Fitting a helical minibinder to a tautomerase-like protein

How do you cover an oily patch when its rim is charged? Hydrocarbon side chains favor being buried, while acids and bases pay a price for leaving water unless they find a partner. A site on the 4-oxalocrotonate tautomerase-like domain-containing protein from Actinomycetes poses this problem, with isoleucine and methionine right beside glutamate, aspartate and arginine. The structures and outcomes here are computed rather than measured, so any effect on binding may be mistaken.

The target sequence is: MPFVELFVPKGSLDQESREAIGGRLVSEVMLAEGAPDTEAARSISWLVVNEIDAWFVGGRRLPAGEKPKYVVRVGVPAGSMNDDKRADIVRRVTKVLADADDDPARFTQAATAWVHINEVPEGNWGARGEIVRIEDIMAVVAGGRA

The starting binder, 85 residues long, is: SIGPFYDFFARQLLARIEELQRRVAAIPSSPAAQARLEGQQRRAVELKARYEGRDPSTTDEQREQLAEESSALALETKALLRSLQ

Predicted structure:
Amino acid sequence: MPFVELFVPKGSLDQESREAIGGRLVSEVMLAEGAPDTEAARSISWLVVNEIDAWFVGGRRLPAGEKPKYVVRVGVPAGSMNDDKRADIVRRVTKVLADADDDPARFTQAATAWVHINEVPEGNWGARGEIVRIEDIMAVVAGGRA
Amino acid sequence: SIGPFYDFFARQLLARIEELQRRVAAIPSSPAAQARLEGQQRRAVELKARYEGRDPSTTDEQREQLAEESSALALETKALLRSLQ
């Protein structure tokens, strides 16, 4: 049920790296939520990769040849988070990005990546043209076992 | 660990059950429908007590069962609500 958005400068990651980061990001966010490792739970855990043509820092375009910056947005159901879980998501997401980089230290020593955690209130989630409620989500997760 | 996942669902489902029960109670209905609501309310009290009574010895299977029973009650209350609308 998480929705993860990865923002990277266009051309900063090759296809293999994007697939590895994308797959691992979803898995780590699911683990932080404590979601079951089932096909049903995975089917409602989505990630998109946004390749950005122009990246500005302090009003200036990021110079060609500089190492990329990242933004990761993690959308989760409201009430699923506490301070420990938010910190765990930030740590896991940061580690996924750092492990795929040739200078991992920049992810803790510089403003390389931001992680935003967005909580979606009950009643603010739509699917199949309908408002999806907690009982509907539970039916999907349980149905993966029926 | 999957226990906290099911705890999240149980907590949210119990809140959802309360909302659905308030909506059912607000609709004038037959004594039979009122009796069904009262039975569902007693089950909600029992489920809430089980949720609040969790401790470190509570197993993942027990947490899953609580979430599943809470889901079943939410669906039953939702069906009762639909029948009155």

The binder meets the target with its first and third helices. Each variant applies one or more script-chosen swaps to the current lead, the best design so far, and is compared with it. Swaps are always in the binder, and the residues they contact are the target's.

What happens with Pro4Asp, early in the first helix, where proline only grazes the target's Lys85? The variant is superior by the score and becomes the current lead. Aspartate also barely reaches Lys85, so the contacts explain little, though a negative charge may suit both the nearby lysine and the start of a helix.

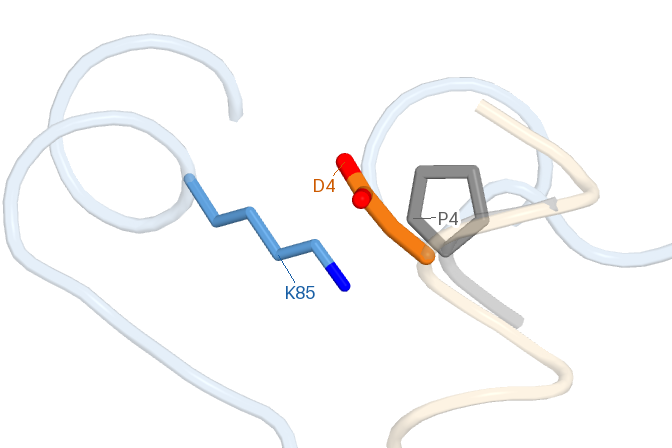
Pro4Asp beside target Lys85, with the old side chain gray, the new one orange and target residues blue. Dashes in these pictures mark polar contacts in a single prediction; the discussion ignores those that don't recur across predictions.

How about Asp4Val + Arg16Lys + Lys78Tyr? Asp4 brushes Lys85, Arg16 lies against Arg133 and Ile134 and salt-bridges Glu135, and Lys78 pairs with Glu135 and Asp136. The result is far inferior by the score, and the lead stands. No reliable pose emerges. Removing a positive charge beside two target acids is one plausible cause among three changes.

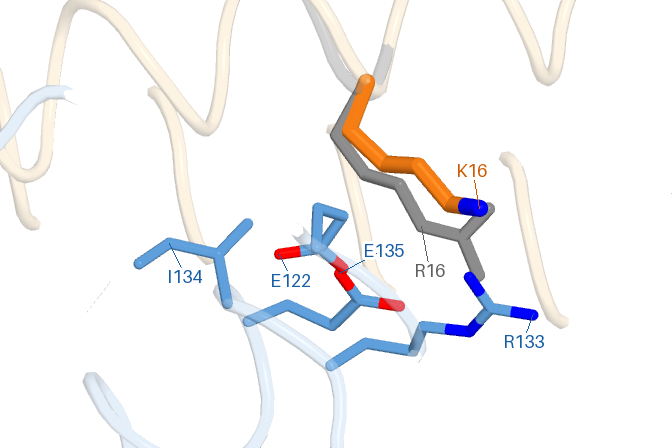
Arg16Lys near target Glu122, Arg133, Ile134 and Glu135, with the variant laid onto the earlier design's pose.

Where does Asp4Arg + Leu75Arg take the design? Asp4 is at the edge of Lys85, and Leu75, on the third helix, rests on Glu135. By the score this variant is inferior, and it is dropped. Arg4 finds no lasting partner, while Arg75 rests on Glu135 without forming a salt bridge. Both new charges may simply go unrewarded.

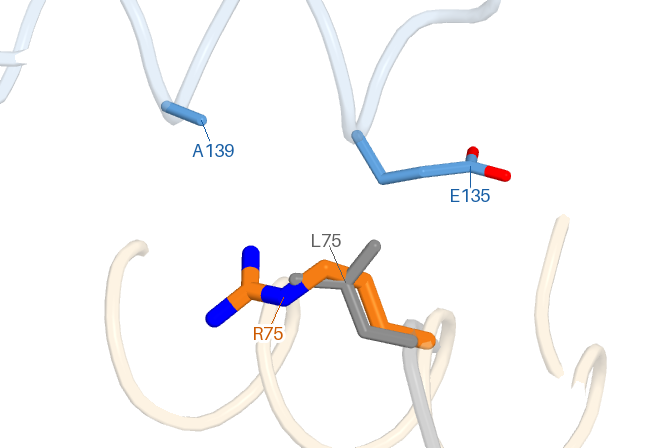
Leu75Arg with target Glu135 and Ala139.

What comes of Gln12Ala + Ser71Leu? Gln12 hydrogen-bonds to the backbone of Ala78 and touches Ile134, and Ser71 sits against Met138. The pair is superior by the score and takes the lead. Ala12 gives up the hydrogen bond but keeps Ile134. Leu71 spans Glu135, Met138 and Ala139, while binder Ala74 eases off Glu135. Wider nonpolar coverage could explain the gain, though neither swap is tested alone.

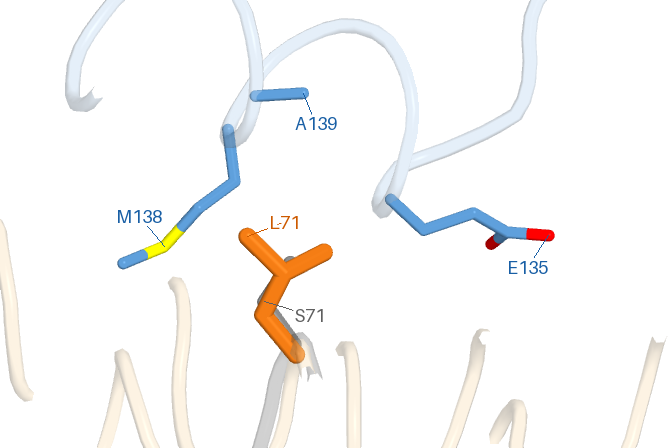
Ser71Leu against target Glu135, Met138 and Ala139.

How does Ser1Gly + Lys78Arg fare? Ser1, at the binder's tip, skims Gly34, and Lys78 now salt-bridges only Glu135. This variant is superior by the score, so both swaps carry forward. Gly1 lightly touches Glu33 and Gly34, and Arg78 leans on Glu135 while pairing with both it and Asp136. Arginine's broad charged group may suit the adjacent acids, although glycine could contribute too.

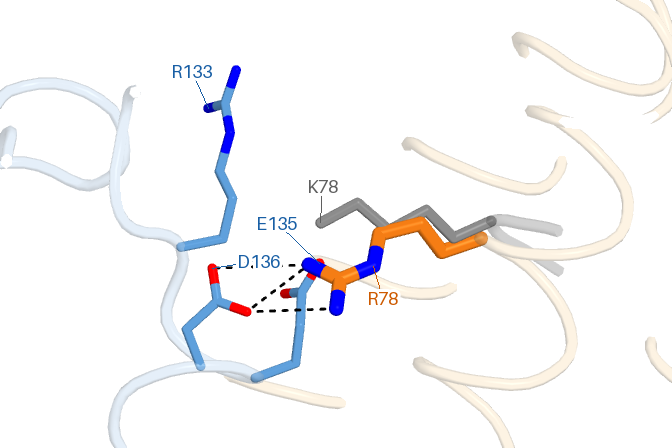
Lys78Arg near target Arg133, Glu135 and Asp136.

What does Tyr6His + Leu71Val do, given that Tyr6 lies on Met138 and Leu71 covers Glu135, Met138 and Ala139? It proves far inferior by the score and is discarded. His6 hardly reaches Met138, and Val71 loses Glu135, which binder Ala74 picks up. Two smaller side chains probably leave this part of the target helix less well covered.

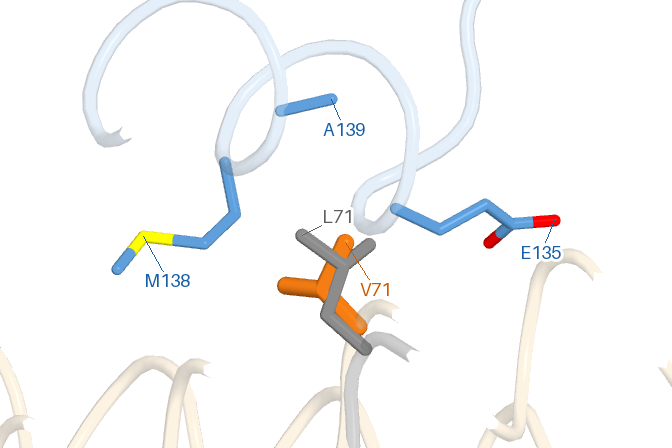
Leu71Val with target Glu135, Met138 and Ala139.

And Gly1Arg + Ala74Asp? Gly1 is in glancing contact with Glu33 and Gly34, as Ala74 is with Glu135. The lead stays put, since the variant is far inferior by the score. With no trustworthy pose, there are no new contacts to read. An aspartate beside the target's glutamate could be repelled, but the bulky Arg1 cannot be cleared of blame.

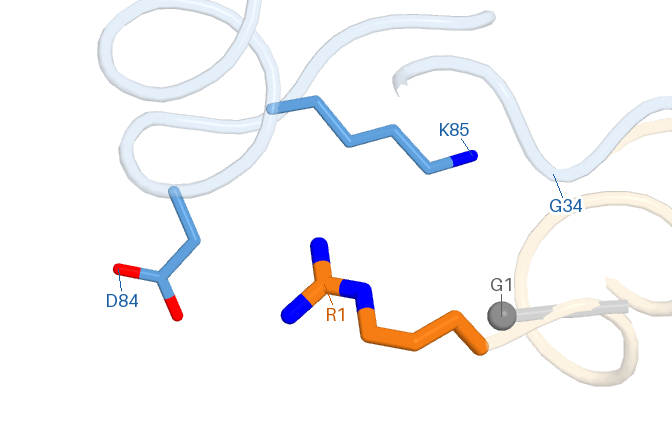
Gly1Arg near target Gly34, Asp84 and Lys85, with the variant laid onto the earlier design's pose.

What follows from Arg78Glu, at the residue that pairs with Glu135 and Asp136? This single swap is far inferior by the score and is not kept. Both salt bridges vanish, and Glu78 puts its negative charge close to Glu135. Attraction has apparently become repulsion, good evidence that this position favors a positive side chain.

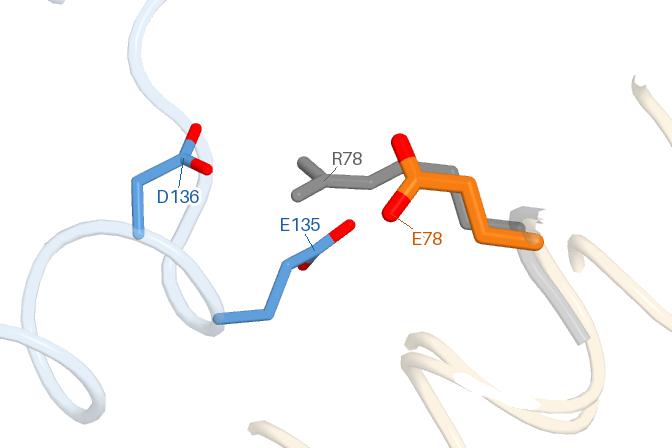
Arg78Glu facing target Glu135 and Asp136.

Does Leu75Met matter, where leucine rests against Glu135? The two designs are about level by the score, and leucine stays. Methionine makes the same contact, which suggests that either nonpolar side chain can lie along the glutamate's carbon stem.

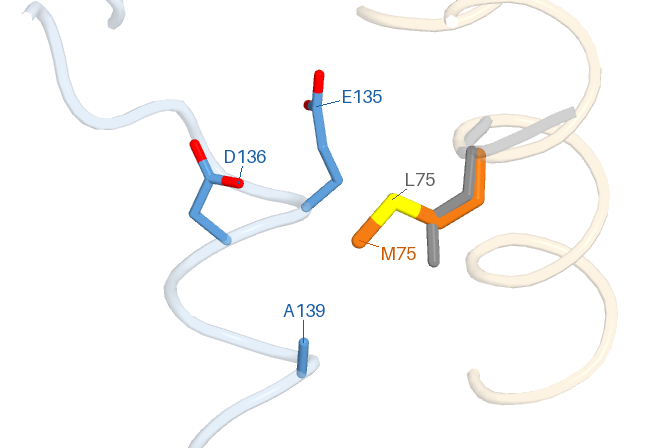
Leu75Met near target Glu135, Asp136 and Ala139.

What about Leu13Ile + Ala74Arg? Leu13 nestles against Ile134, Glu135 and Met138, while Ala74 just reaches Glu135. The combination is far inferior by the score and is set aside. Its pose is too uncertain to interpret. Isoleucine's branch near the backbone may fit poorly, or arginine may be too large despite the nearby acid.

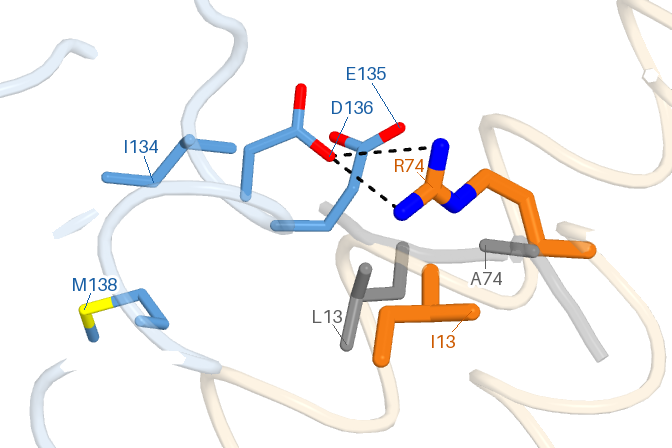
Leu13Ile + Ala74Arg with target Ile134, Glu135, Asp136 and Met138.

How does the design respond to Ile2Arg + Arg23Gln + Glu68Asp? Ile2 contacts Pro36, Arg23 has no steady partner, and Glu68 by now only grazes Met138. The trio is superior by the score and becomes the current lead. Arg2 merely brushes Gly34 and Gln23 stays clear of the target, but Asp68 salt-bridges Arg145. Binder Phe5 also gains Glu33 and Arg16 gains Glu122, while Arg78 keeps its bridges but stops leaning on Glu135. The shorter acid may be better placed, though credit belongs to the set.

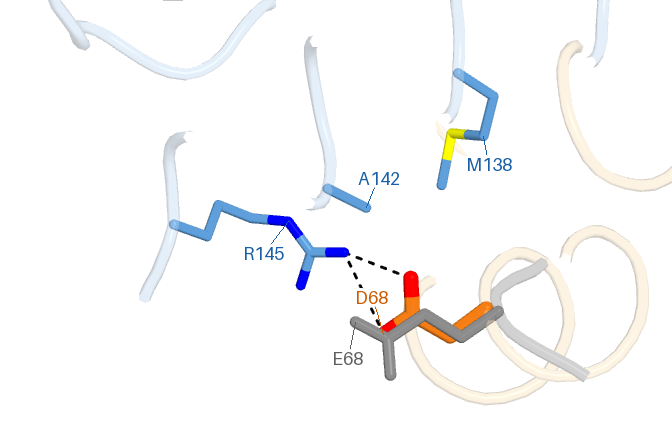
Glu68Asp near target Met138, Ala142 and Arg145.

What is the effect of Phe8Arg, replacing a ring that sits among Pro77, Gly79, Ser80 and Ile134? By the score it is far inferior, and phenylalanine remains. Arg8 hydrogen-bonds to the backbone of Glu33 and Ser80 and contacts Met81 and Lys85, approaching the latter's positive charge. The new bonds apparently cannot repay the ring's lost packing.

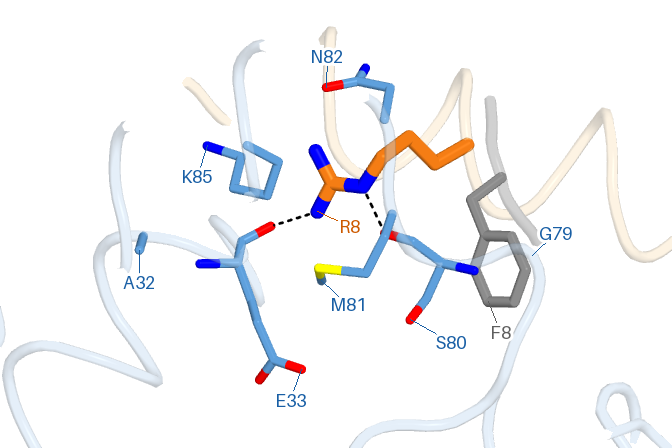
Phe8Arg among target Glu33, Gly79, Ser80, Met81 and Lys85.

How do things go with Asp4Ser + Leu71Ile? Asp4 skims Asn82 and Lys85, and Leu71 stretches across Glu135, Met138 and Ala139. The variant comes out far inferior by the score and goes no further. Ser4 still grazes Lys85, but Ile71 loses Glu135, as valine did. Binder Phe8 also moves from Pro77, Gly79 and Ser80 toward Asn82 and Lys85, hinting that the binder sits differently overall.

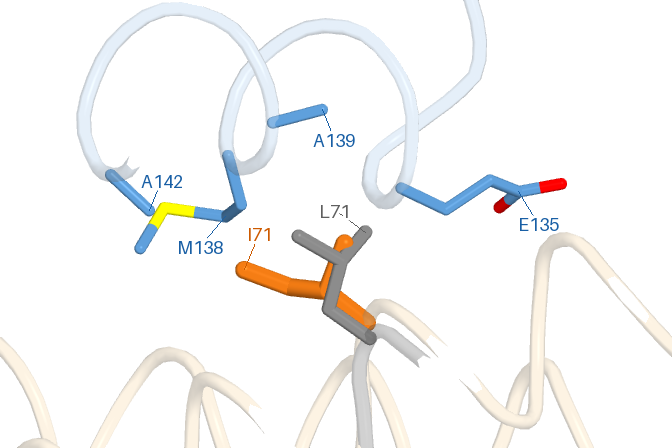
Leu71Ile beside target Glu135, Met138, Ala139 and Ala142.

What about Arg16Lys + Leu71Ile? Arg16 now salt-bridges Glu122 and Glu135 and lies along Arg133 and Ile134, with Leu71 still on Glu135, Met138 and Ala139. This pair is far inferior by the score, leaving the lead unchanged. Lys16 retains both bridges but packs only against Glu135. Ile71 again misses Glu135, and binder Phe8 slips off Pro77 and Ile134. Preserving charge does not seem to be enough when side-chain shapes change.

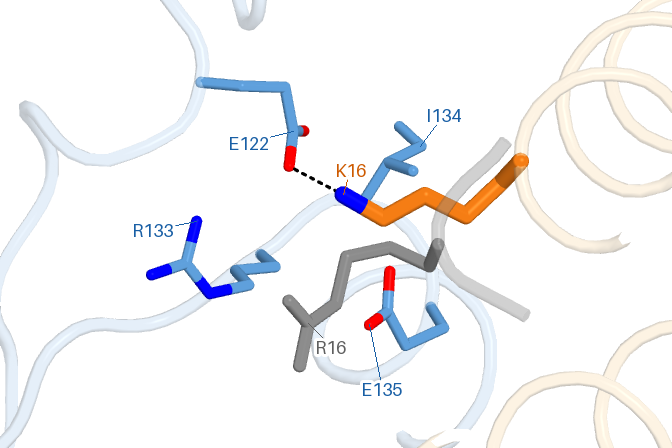
Arg16Lys with target Glu122, Arg133, Ile134 and Glu135.

What results from Arg11Gln + Ala74Ser + Arg78Lys? Arg11 hydrogen-bonds to the backbone of Gly79, Ala74 grazes Glu135, and Arg78 pairs with Glu135 and Asp136. The variant is inferior by the score and is not adopted. Ser74 still grazes Glu135 and Lys78 keeps both bridges, but Gln11 has no lasting contact. The missing hydrogen bond is the most visible suspect, though it is not isolated.

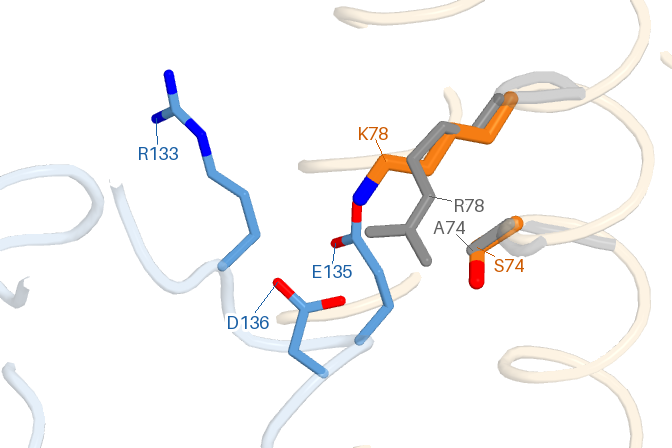
Arg78Lys + Ala74Ser near target Arg133, Glu135 and Asp136.

How does Arg16Ala + Asp68Glu compare, when Arg16 bridges Glu122 and Glu135 and Asp68 bridges Arg145? It is far inferior by the score, so both originals stay. Ala16 scarcely touches Ile134 and Glu135, Glu68 only brushes Met138, and binder Arg78 loses Asp136 and nears the positive Arg133. Broken charge pairs on both helices probably account for the drop.

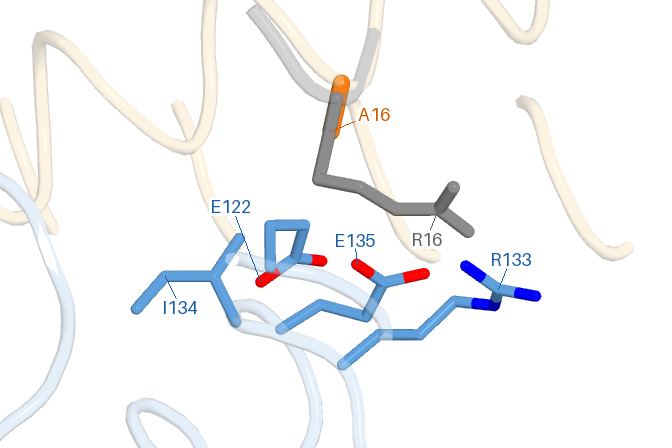
Arg16Ala beside target Glu122, Arg133, Ile134 and Glu135.

What does Phe8Ile do in the ring's niche among Pro77, Gly79, Ser80 and Ile134? The swap is far inferior by the score and is abandoned. Ile8 contacts Ser80, Asn82 and Lys85 instead. Binder Arg11 trades Gly79 for Met81, and Leu13 leaves Met138. Together with the arginine result, this suggests that the niche wants a broad, flat ring, and that being nonpolar is not sufficient.

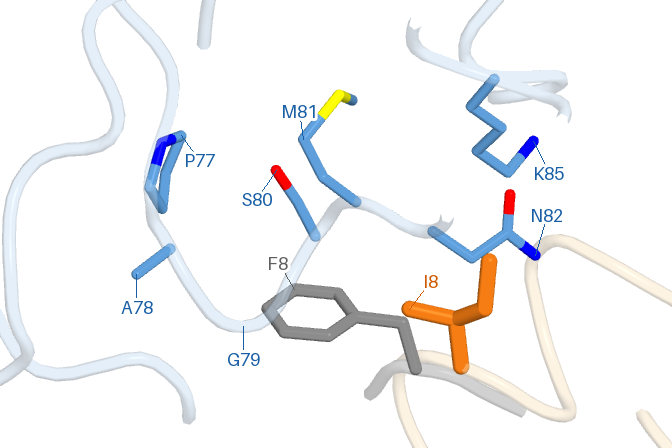
Phe8Ile among target Pro77, Gly79, Ser80, Asn82 and Lys85.

What becomes of the design with Phe5Lys + Tyr6Asp + Leu13Ser? Phe5 covers Met1, Glu33 through Pro36, and Val141. Tyr6 lies on Met138 and hydrogen-bonds to Arg145, and Leu13 meets Ile134, Glu135 and Met138. The variant is far inferior by the score, and the lead holds. Lys5 keeps only Gly34, Ser13 barely meets Met138, and Asp6 salt-bridges Arg145. That new pairing seems poor compensation for so much lost nonpolar contact.

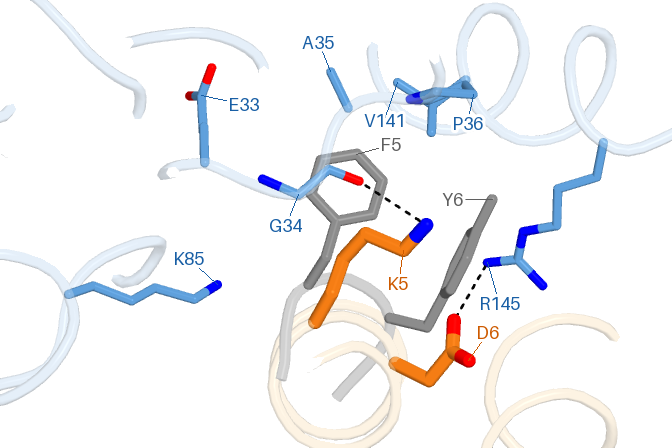
Phe5Lys + Tyr6Asp near target Glu33, Gly34, Ala35, Pro36, Val141 and Arg145.

The best design overall carries Ser1Gly + Ile2Arg + Pro4Asp + Gln12Ala + Arg23Gln + Glu68Asp + Ser71Leu + Lys78Arg. It is far superior to the start by the score, and its interface is predicted with confidence.

Its sequence is: GRGDFYDFFARALLARIEELQRQVAAIPSSPAAQARLEGQQRRAVELKARYEGRDPSTTDEQREQLADESLALALETRALLRSLQ

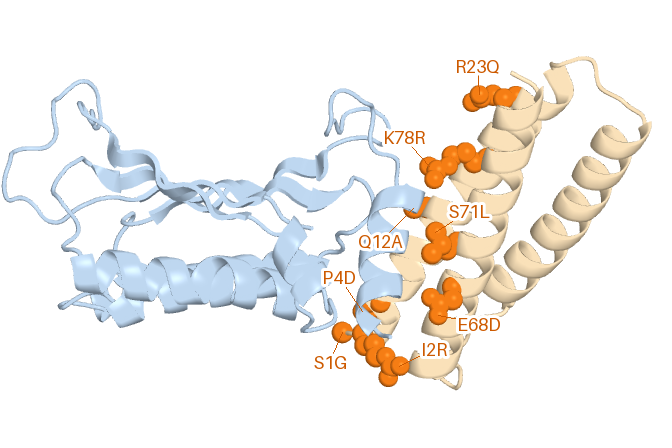
The whole final complex, with the target pale blue, the binder pale orange and the side chains that differ from the start as orange spheres.

The predictions favor a nonpolar center built from binder Phe5, Tyr6, Phe8, Phe9, Ala12, Leu13 and Leu71, covering the target's Ile134, Ile137, Met138, Val141 and neighboring loops. The evidence for a particular shape is clearest at Phe8, while the role of Phe9 rests on contacts alone. Leucine appears to suit position 71, although its rivals always come with other swaps, and position 75 accepts leucine or methionine.

Around that center, the predictions favor matched charges: binder Arg16 and Arg78 facing the target's Glu122, Glu135 and Asp136, and binder Glu64 and Asp68 facing its Arg145. Binder Arg11 adds a bond to the target's backbone, and aspartate is preferred to proline at position 4. They argue against an acid at 78 or giving up the ring at 8. More tentatively, they also discourage valine or isoleucine at 71, a charged residue at 74, and trading the center's nonpolar side chains for polar ones.